Fitting a nanobody to an Erysipelothrix thioredoxin family protein

The site on this thioredoxin family protein from Erysipelothrix sp. posed a problem of mixed chemistry. Its helix displayed hydrophobic side chains among charged ones, flanked by a strand and a tail bearing lysine and glutamates. A binder had to cover nonpolar surface while leaving those charges either water or a partner.

Target sequence: MKTLLFPTGKHLVEVPCNTCDATYSLSEVAHRVAQKFENIEYHLLPMDEQLPEIAKAWDVTQVPALVLIDEGEIVGKVHGYQPDEILELYIQAKMKEEIY

Starting nanobody: EVQLVESGGGLVQPGGSLRLSCAASGRISNVLAMGWYRQAPGKGRELVAGISFEDGRKGYADSVKGRFTISRDNAKNTLYLQMNSLRPEDTAVYYCAFLDDGKSGGLYGLRLYWGQGTLVTVSS

Predicted structure:
């Protein structure tokens, strides 16, 4: 699936949950894990009027979600909290990057 | 369901080599990736090497790059880690892991299956 929002480079883009309790943070894990990869940038989409349209366009049906984008192509999606170990291996496999 | 059994650990002198094996049994249908993790005493579990099921691409932590090689025998459903030029800081329990898309196990979402671990000690 192609997207125009992140047309180049490697990105981990979080689609936030606007109605969820603040006691859970995919953002903290995703940010921490992204730092282990030299060429991957983490982004949290703003909670604004465009968020529902972006989520629909990306076929994101559960939030919060982390969308993996490589050169404008969505190469993976995960939803809900995921521990570091799962994200590390998933990102390495889907984005063809190495942990340092 | 899926069972992973590591072997090949042991005591080795610095500069030595070991080859770890991970035999997988049970129903394996939607594996996305496989990896070797290690946990040193008092430390968290870290990813050392991974291999993508889709294209066979391999990745390594900087600390082991050039010394460790992950490989898979597709015919035998076995994952390997060749460890060369071993150092005392490589001392850890090594775990193999299989990342599944969750659909084959009846659970929704990603699932990581772990082996029992095999101890590697690098010491003179």
């Amino acid at each position: 699936m192609k997207t125009l929002l992140f047309p180049t480079g490697k990105h981990l883009v979080e689609v936030p949950c606007n109605t969820c309790d603040a006691t859970y943070s995919l953002s903290e894990v995703a940010h921490r894990v992204a730092q282990k990869f030299e060429n991957i940038e983490y982004h949290l989409l703003p909670m604004d009027e465009q968020l529902p349209e972006i989520a629909k366009a990306w076929d994101v049906t559960q939030v919060p979600a982390l969308v993996l984008i490589d050169e404008g192509e969505i190469v993976g999606k995960v939803h809900g909290y995921q521990p570091d170990e799962i994200l590390e291996l998933y990102i390495q496999a889907k984005m063809k990057e190495e942990i340092y | 369901e899926v069972q992973l059994v590591e072997s090949g650990g042991g005591l080795v002198q610095p500069g030595g080599s070991l080859r770890l094996s991970c035999a997988a049994s049970g129903r394996i249908s939607n594996v996305l990736a496989m990896g070797w993790y290690r946990q040193a005493p008092g430390k968290g579990r870290e990813l050392v090497a991974g291999i993508s099921f889709e294209d066979g691409r391999k990745g390594y932590a900087d600390s082991v790059k050039g010394r460790f090689t992950i490989s898979r025998d597709n015919a035998k459903n076995t994952l390997y880690l060749q460890m060369n030029s071993l150092r005392p800081e490589d001392t850890a329990v090594y775990y193999c892991a299989f990342l599944d898309d969750g659909k084959s196990g009846g659970l929704y979402g990603l699932r990581l299956y772990w082996g029992q671990g095999t101890l590697v000690t690098v010491s003179s």

All structures and effects on binding described here were computed, not measured. Numbering is sequential along each chain rather than by an antibody scheme, and every mutation was made in the binder, starting from the running best.

Round 1. Lysine went in place of Arg57, which met target Lys96 and Glu98, and arginine in place of Leu112, which lay against target Glu85 and Ile86. The variant was predicted to bind far less strongly than the starting design, and was dropped. No reliable pose emerged; putting charge beside Ile86 was one possible cause.

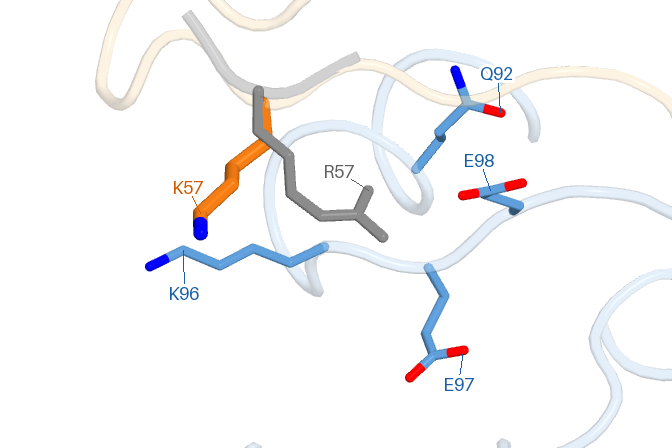
Lysine in place of Arg57, overlaid on the earlier pose near target Lys96 and Glu98 (old side chain gray, new orange, target blue). These views use one predicted model apiece and draw its polar contacts as dashes; only those that persist from model to model count as bonds in the text.

Round 2. Asparagine was tried in place of Gly59, a CDR2 residue grazing target Gln92 and Glu98. This form was modelled to grip about as tightly, and was not kept. Asn59 made only glancing contacts, and two new hydrogen bonds elsewhere may have offset the lost salt bridge from binder Asp55 to target Lys96.

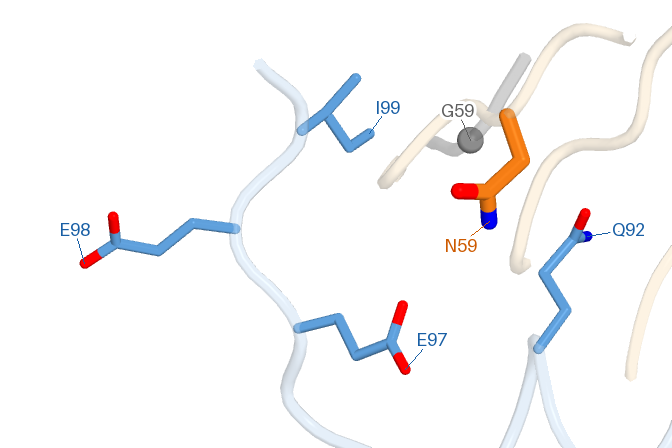
Asparagine in place of Gly59, with target Gln92, Glu97, Glu98 and Ile99.

Round 3. The mutations were arginine in place of Ser52, which rested on target Ala93, glycine in place of Glu54, which brushed target Lys94, and aspartate in place of Leu112, over target Glu85 and Ile86. Together they were predicted to be highly detrimental. No dependable complex was found; crowding at Ala93 or repulsion from Glu85 could explain that.

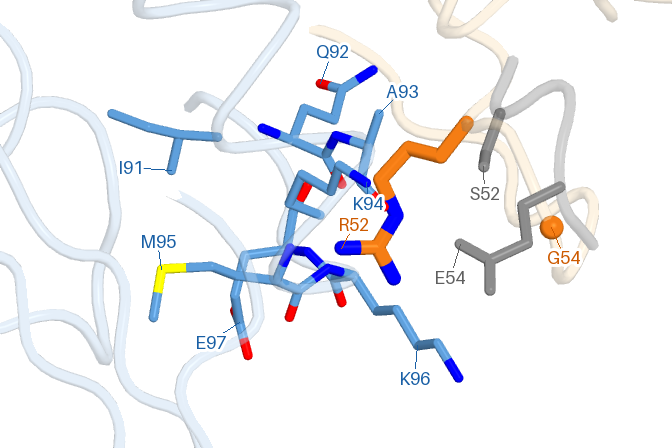
Arginine in place of Ser52 and glycine in place of Glu54, overlaid near target Ala93 and Lys94.

Round 4. Valine in place of Gly35, which skimmed target Leu89, came with serine in place of Tyr108, which leaned on target His79. In the model, the pair severely impaired binding. The pose was uncertain, so crowding near Leu89 could not be separated from loss of the aromatic contact.

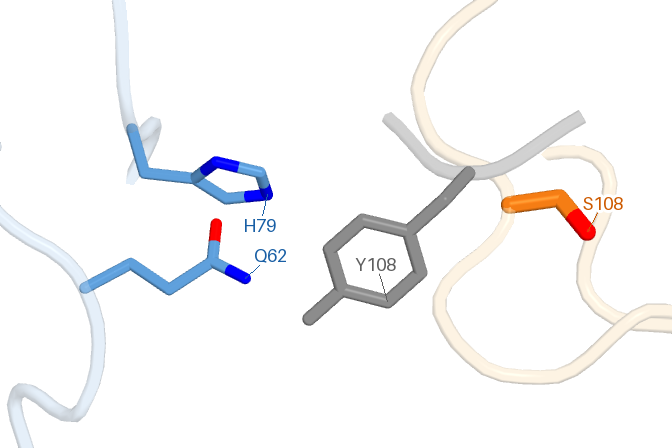
Serine in place of Tyr108, overlaid near target Gln62 and His79.

Round 5. Phenylalanine went in place of Arg57, which had packed against target Lys96, hydrogen-bonded to its backbone and paired with target Glu98. Carrying it, the binder was greatly improved in predicted binding and became the running best. The ring kept only the packing, while the backbone of binder Tyr60 gained a hydrogen bond to Glu98. An aromatic face probably suited the lysine's methylenes, without bringing a second positive charge alongside.

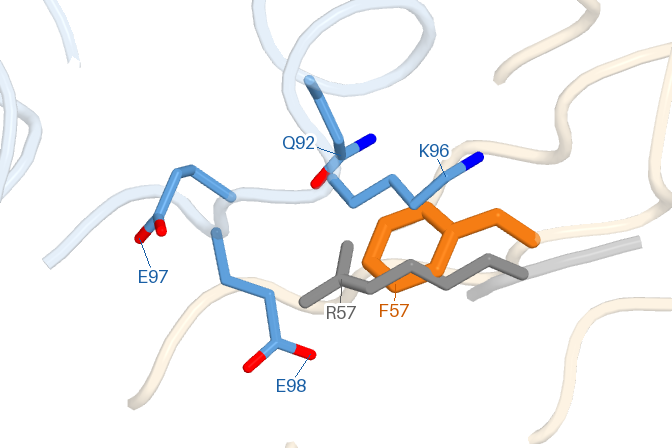
Phenylalanine in place of Arg57, with target Gln92, Lys96, Glu97 and Glu98.

Round 6. Glutamate was put in place of Asp55, the salt-bridge partner of target Lys96. Once this was done, the computed interaction was roughly preserved, and aspartate stayed. The bridge survived, presumably because the flexible lysine accommodated a longer acid.

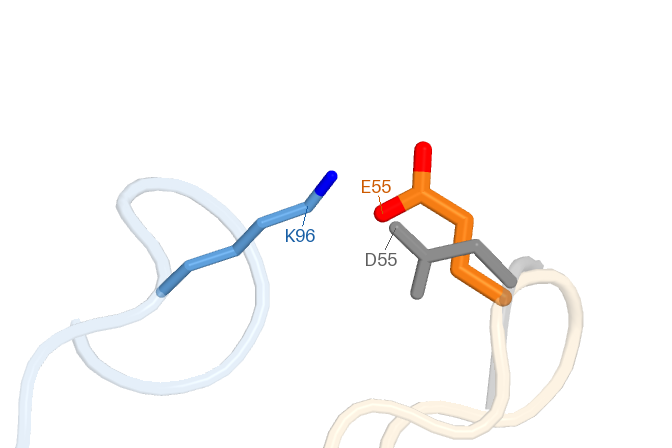
Glutamate in place of Asp55, with target Lys96.

Round 7. Arginine went in place of Gly109, in CDR3 at the fringe of target His79. The variant was predicted to bind about as strongly as the running best, and was set aside. Arg109 merely brushed target His79 and Gln82, suggesting that it stayed largely in solvent.

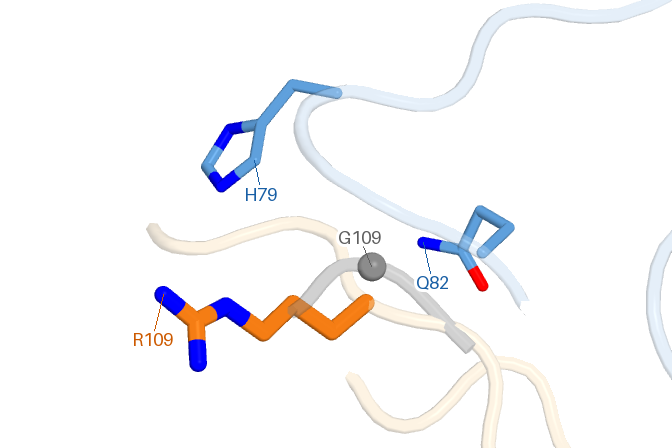
Arginine in place of Gly109, with target His79 and Gln82.

Round 8. This round combined lysine in place of Gly35, near target Leu89, glycine in place of Ser52, on target Ala93, and aspartate in place of Glu54, now without a steady partner. This form was expected to grip far less tightly. It could not be placed reliably, perhaps because a long, charged residue fitted poorly beside Leu89.

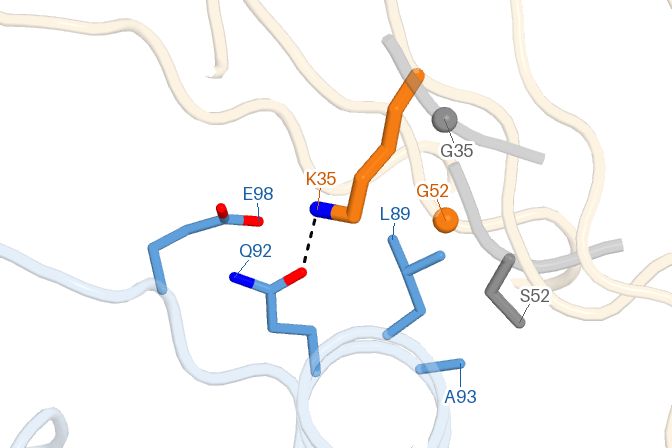
Lysine in place of Gly35 and glycine in place of Ser52, with target Leu89 and Ala93.

Round 9. Lysine went in place of Gly59, near target Gln92 and Glu98, tyrosine in place of Leu99, which covered target Leu89 and Tyr90, and arginine in place of Leu110, which covered target Val78, Ile86 and Tyr90. The set was predicted to be very damaging to binding. No convincing pose remained, plausibly because two leucines on the hydrophobic patch had become larger and more polar.

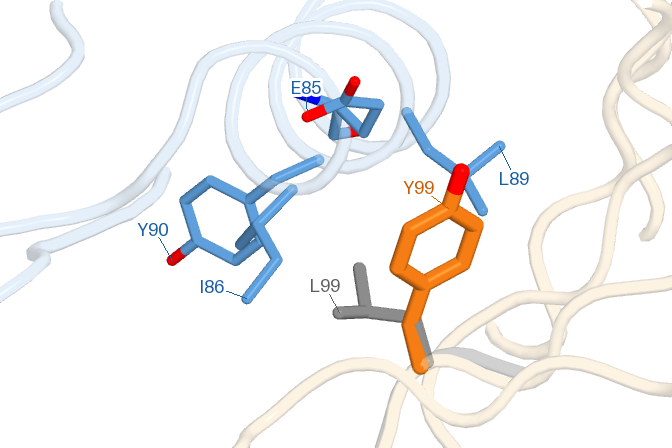
Tyrosine in place of Leu99, overlaid near target Ile86, Leu89 and Tyr90.

Round 10. Serine in place of Gly59, beside target Gln92 and Glu98, accompanied isoleucine in place of Leu107, which grazed target Gln62 and His79. As modelled, they impaired binding. Ser59 hydrogen-bonded to Gln92 and packed against Glu98, but binder Tyr60 lost its bond to Glu98, and binder Ala33 and Leu47 lost packing on the helix. Those losses may have outweighed the gains.

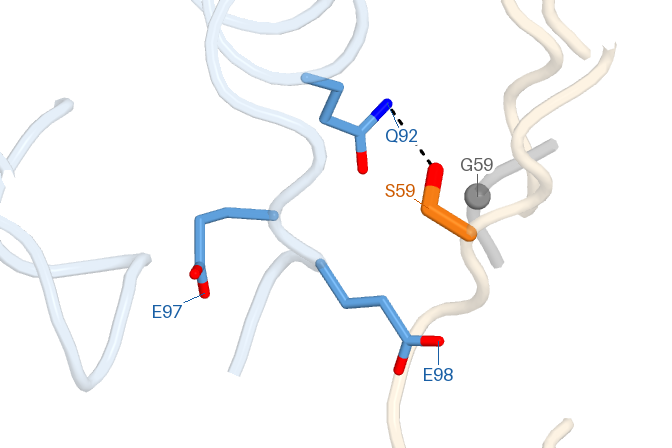
Serine in place of Gly59, with target Gln92, Glu97 and Glu98.

Round 11. Lysine went in place of Asp55, which paired with target Lys96, and threonine in place of Leu110, on target Val78, Ile86 and Tyr90. With both, the binder was badly impaired in predicted binding. There was no trustworthy pose, but charge repulsion and reduced hydrophobic cover were both reasonable suspects.

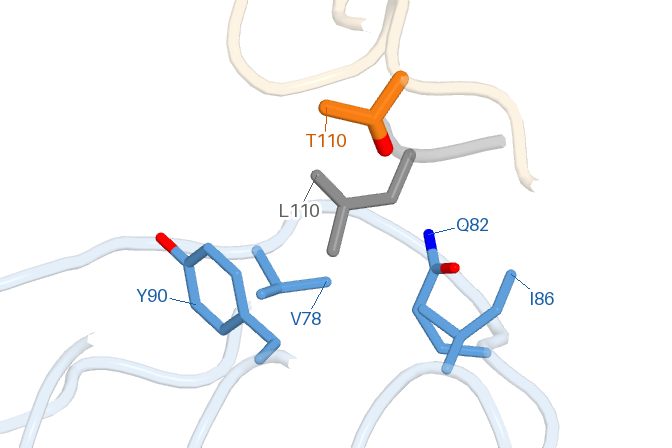
Threonine in place of Leu110, overlaid near target Val78, Ile86 and Tyr90.

Round 12. The mutations were threonine in place of Ser52, on target Ala93, histidine in place of Phe57, on target Lys96, and isoleucine in place of Leu110, on target Val78, Ile86 and Tyr90. Once they were made, the computed interaction was weakened. Those contacts persisted except the one to Ile86. Altered branching at 110 or the more polar ring at 57 may have cost more than new packing elsewhere returned.

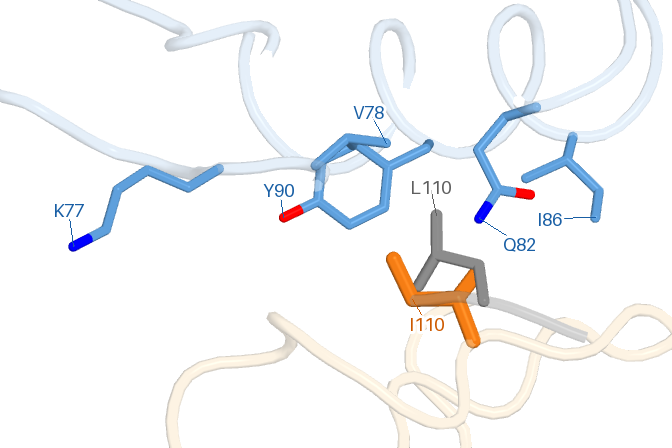
Isoleucine in place of Leu110, with target Val78, Ile86 and Tyr90.

Round 13. Methionine in place of Ala33, which sat against target Leu89, was paired with aspartate in place of Phe57, on target Lys96. The variant was predicted to bind far less strongly. Its pose was unresolved; methionine may have been too bulky, and aspartate offered little nonpolar surface despite complementing the lysine's charge.

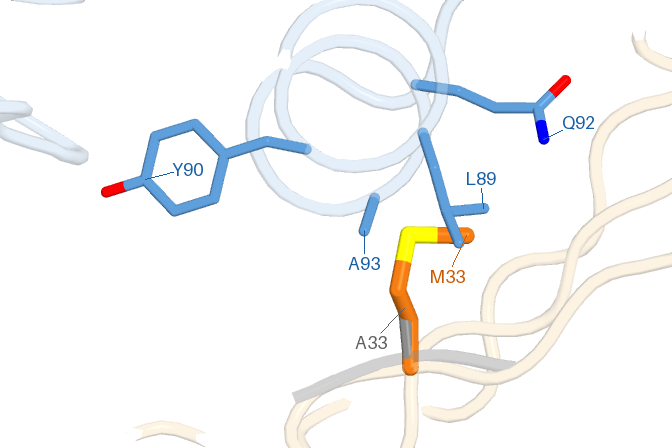
Methionine in place of Ala33, overlaid near target Leu89, Tyr90 and Ala93.

Round 14. Glutamate went in place of Gly109, near target His79, and lysine in place of Leu110, on target Val78, Ile86 and Tyr90. This form had a much looser predicted grip. Like the other variants with a polar residue at 110, it lacked a credible pose, although none tested that position alone.

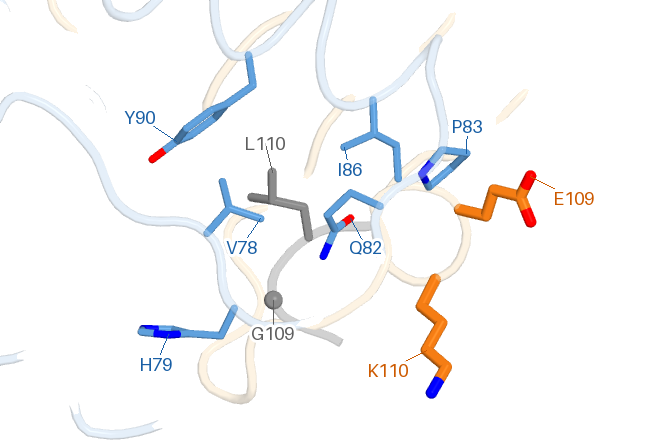
Glutamate in place of Gly109 and lysine in place of Leu110, overlaid near target His79, Ile86 and Tyr90.

Round 15. Tyrosine was tried in place of Gly59, which scarcely reached target Gln92 and Glu98. It was predicted to be strongly detrimental. The ring packed against target Gln92, Glu98 and Ile99, and Tyr59 hydrogen-bonded to the Ile99 backbone, but binder Asp62 lost its own backbone bond to Ile99. The added bulk probably disturbed the seating of the target's tail.

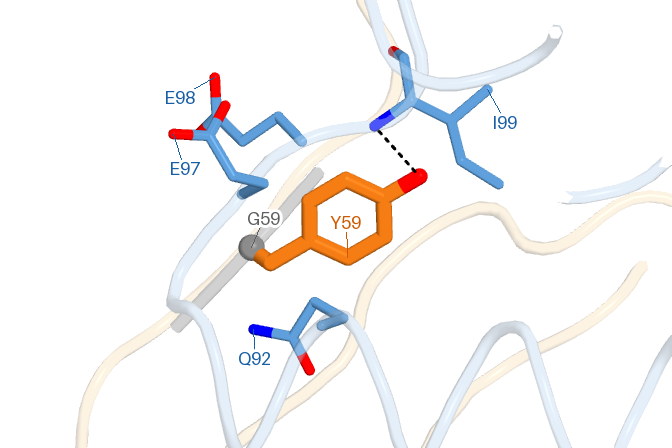
Tyrosine in place of Gly59, with target Gln92, Glu98 and Ile99.

Round 16. Glutamine went in place of Leu32, on target Tyr90, aspartate in place of Gly35, near target Leu89, and methionine in place of Leu99, which touched both. In the model, these sharply impaired binding. No reliable complex resulted, possibly because polar groups now faced the helix's hydrophobic side.

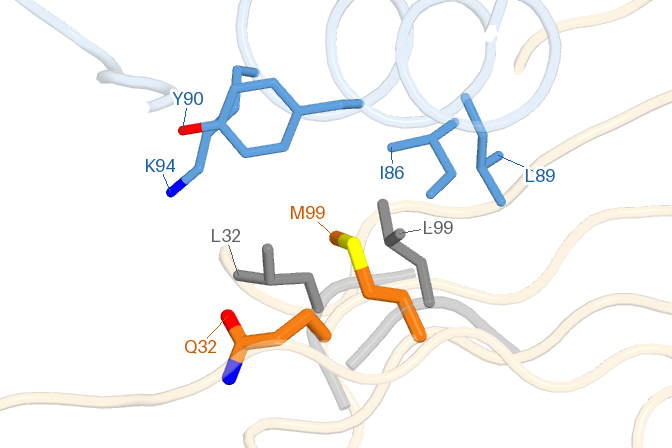
Methionine in place of Leu99 and glutamine in place of Leu32, overlaid near target Leu89 and Tyr90.

Round 17. Lysine in place of Met34, which grazed target Leu89, came with glutamate in place of Asp101 and phenylalanine in place of Ser104, neither previously in steady contact. Carrying all three, the binder was improved in predicted binding and became the running best. The new residues added no contacts; binder Leu32 gained target Lys94, while binder Leu110 lost target Val78. The contacts did not explain the improvement.

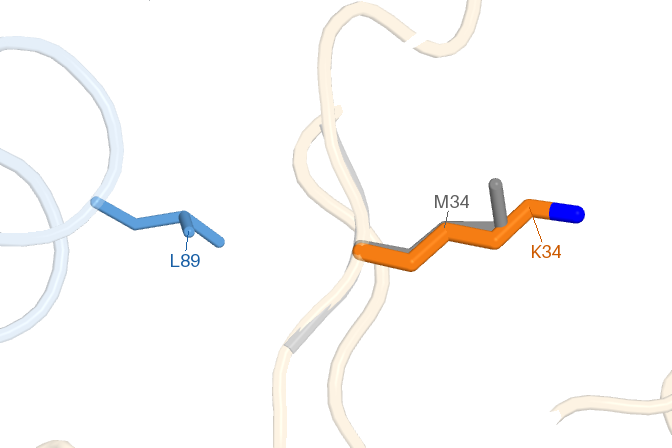
Lysine in place of Met34, with target Leu89.

Round 18. Serine went in place of Tyr108, by now without a steady partner, and asparagine in place of Gly109, which brushed target Gln82. With these made, the computed interaction was strengthened, and both were carried forward. Ser108 formed a backbone-to-backbone hydrogen bond with target Lys77 and another hydrogen bond to target Tyr90. Asn109 made no lasting contact, while binder Glu101 gained a salt bridge to target Lys94. The pair seemingly let CDR3 settle against the strand.

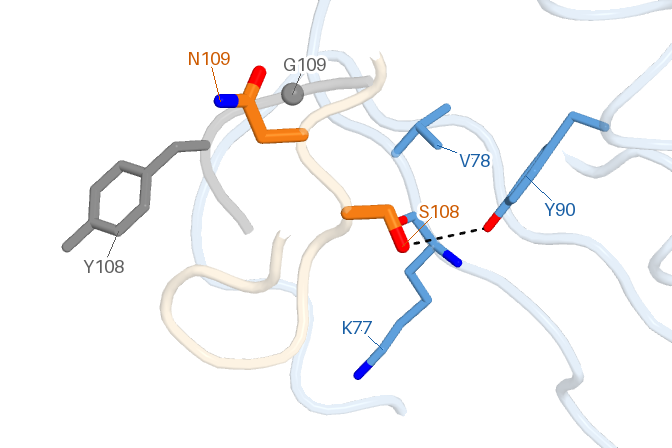
Serine in place of Tyr108 and asparagine in place of Gly109, with the old binder overlaid on the new pose near target Lys77 and Tyr90.

Round 19. Asparagine went in place of Gly35, near target Leu89, and glycine in place of Ser108, which bonded to target Lys77 and Tyr90. The variant was predicted to bind far less strongly than the running best. It had no dependable pose; crowding at 35, loss of the serine hydroxyl or a floppier loop could each have contributed.

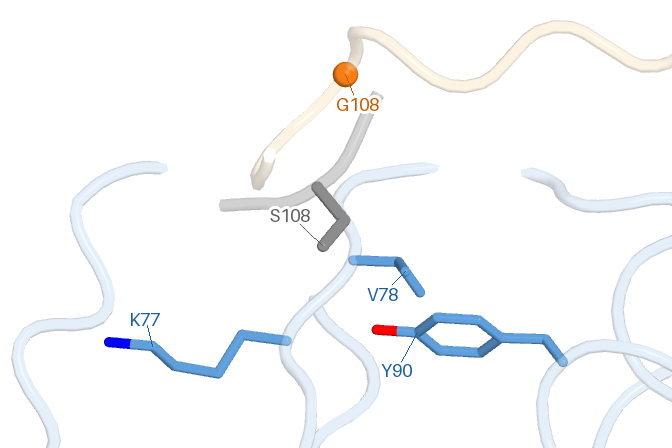
Glycine in place of Ser108, overlaid near target Lys77, Val78 and Tyr90.

The best design came from round 18 and was predicted to bind far better than the start, with a confidently modelled interface. It had acquired Lys34, Phe57, Glu101, Phe104, Ser108 and Asn109.

Final sequence: EVQLVESGGGLVQPGGSLRLSCAASGRISNVLAKGWYRQAPGKGRELVAGISFEDGFKGYADSVKGRFTISRDNAKNTLYLQMNSLRPEDTAVYYCAFLDEGKFGGLSNLRLYWGQGTLVTVSS

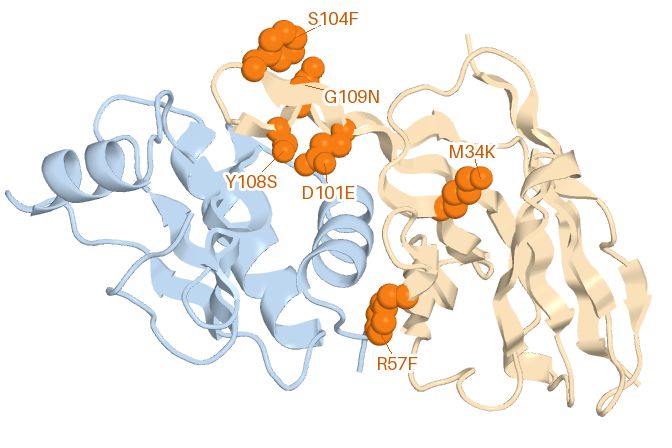
The final complex, with the target pale blue, the binder pale orange and side chains that differ from the start as orange spheres.

The predictions favored hydrophobic cover for target Val78, Ile86, Leu89 and Tyr90, supplied by binder leucines 32, 47, 99, 110 and 112, with small residues at 33 and 35. At the target's tail they favored binder Phe57 against Lys96, the only gain traced to a single mutation, with either acid at 55 to pair with that lysine. Backbone hydrogen bonds from binder Tyr60 and Asp62 also held the tail. In CDR3, the preferred design had serine at 108 bonding to strand and helix, and glutamate at 101 facing target Lys94, though both arrived with other mutations.

The predictions disfavored variants with polar or charged residues at binder positions 110 and 112, or any side chain at 35, although these were only tested in combinations. Position 59 was best left as glycine: asparagine was tolerated, but tyrosine added contacts at the expense of a backbone bond, and predicted binding fell sharply.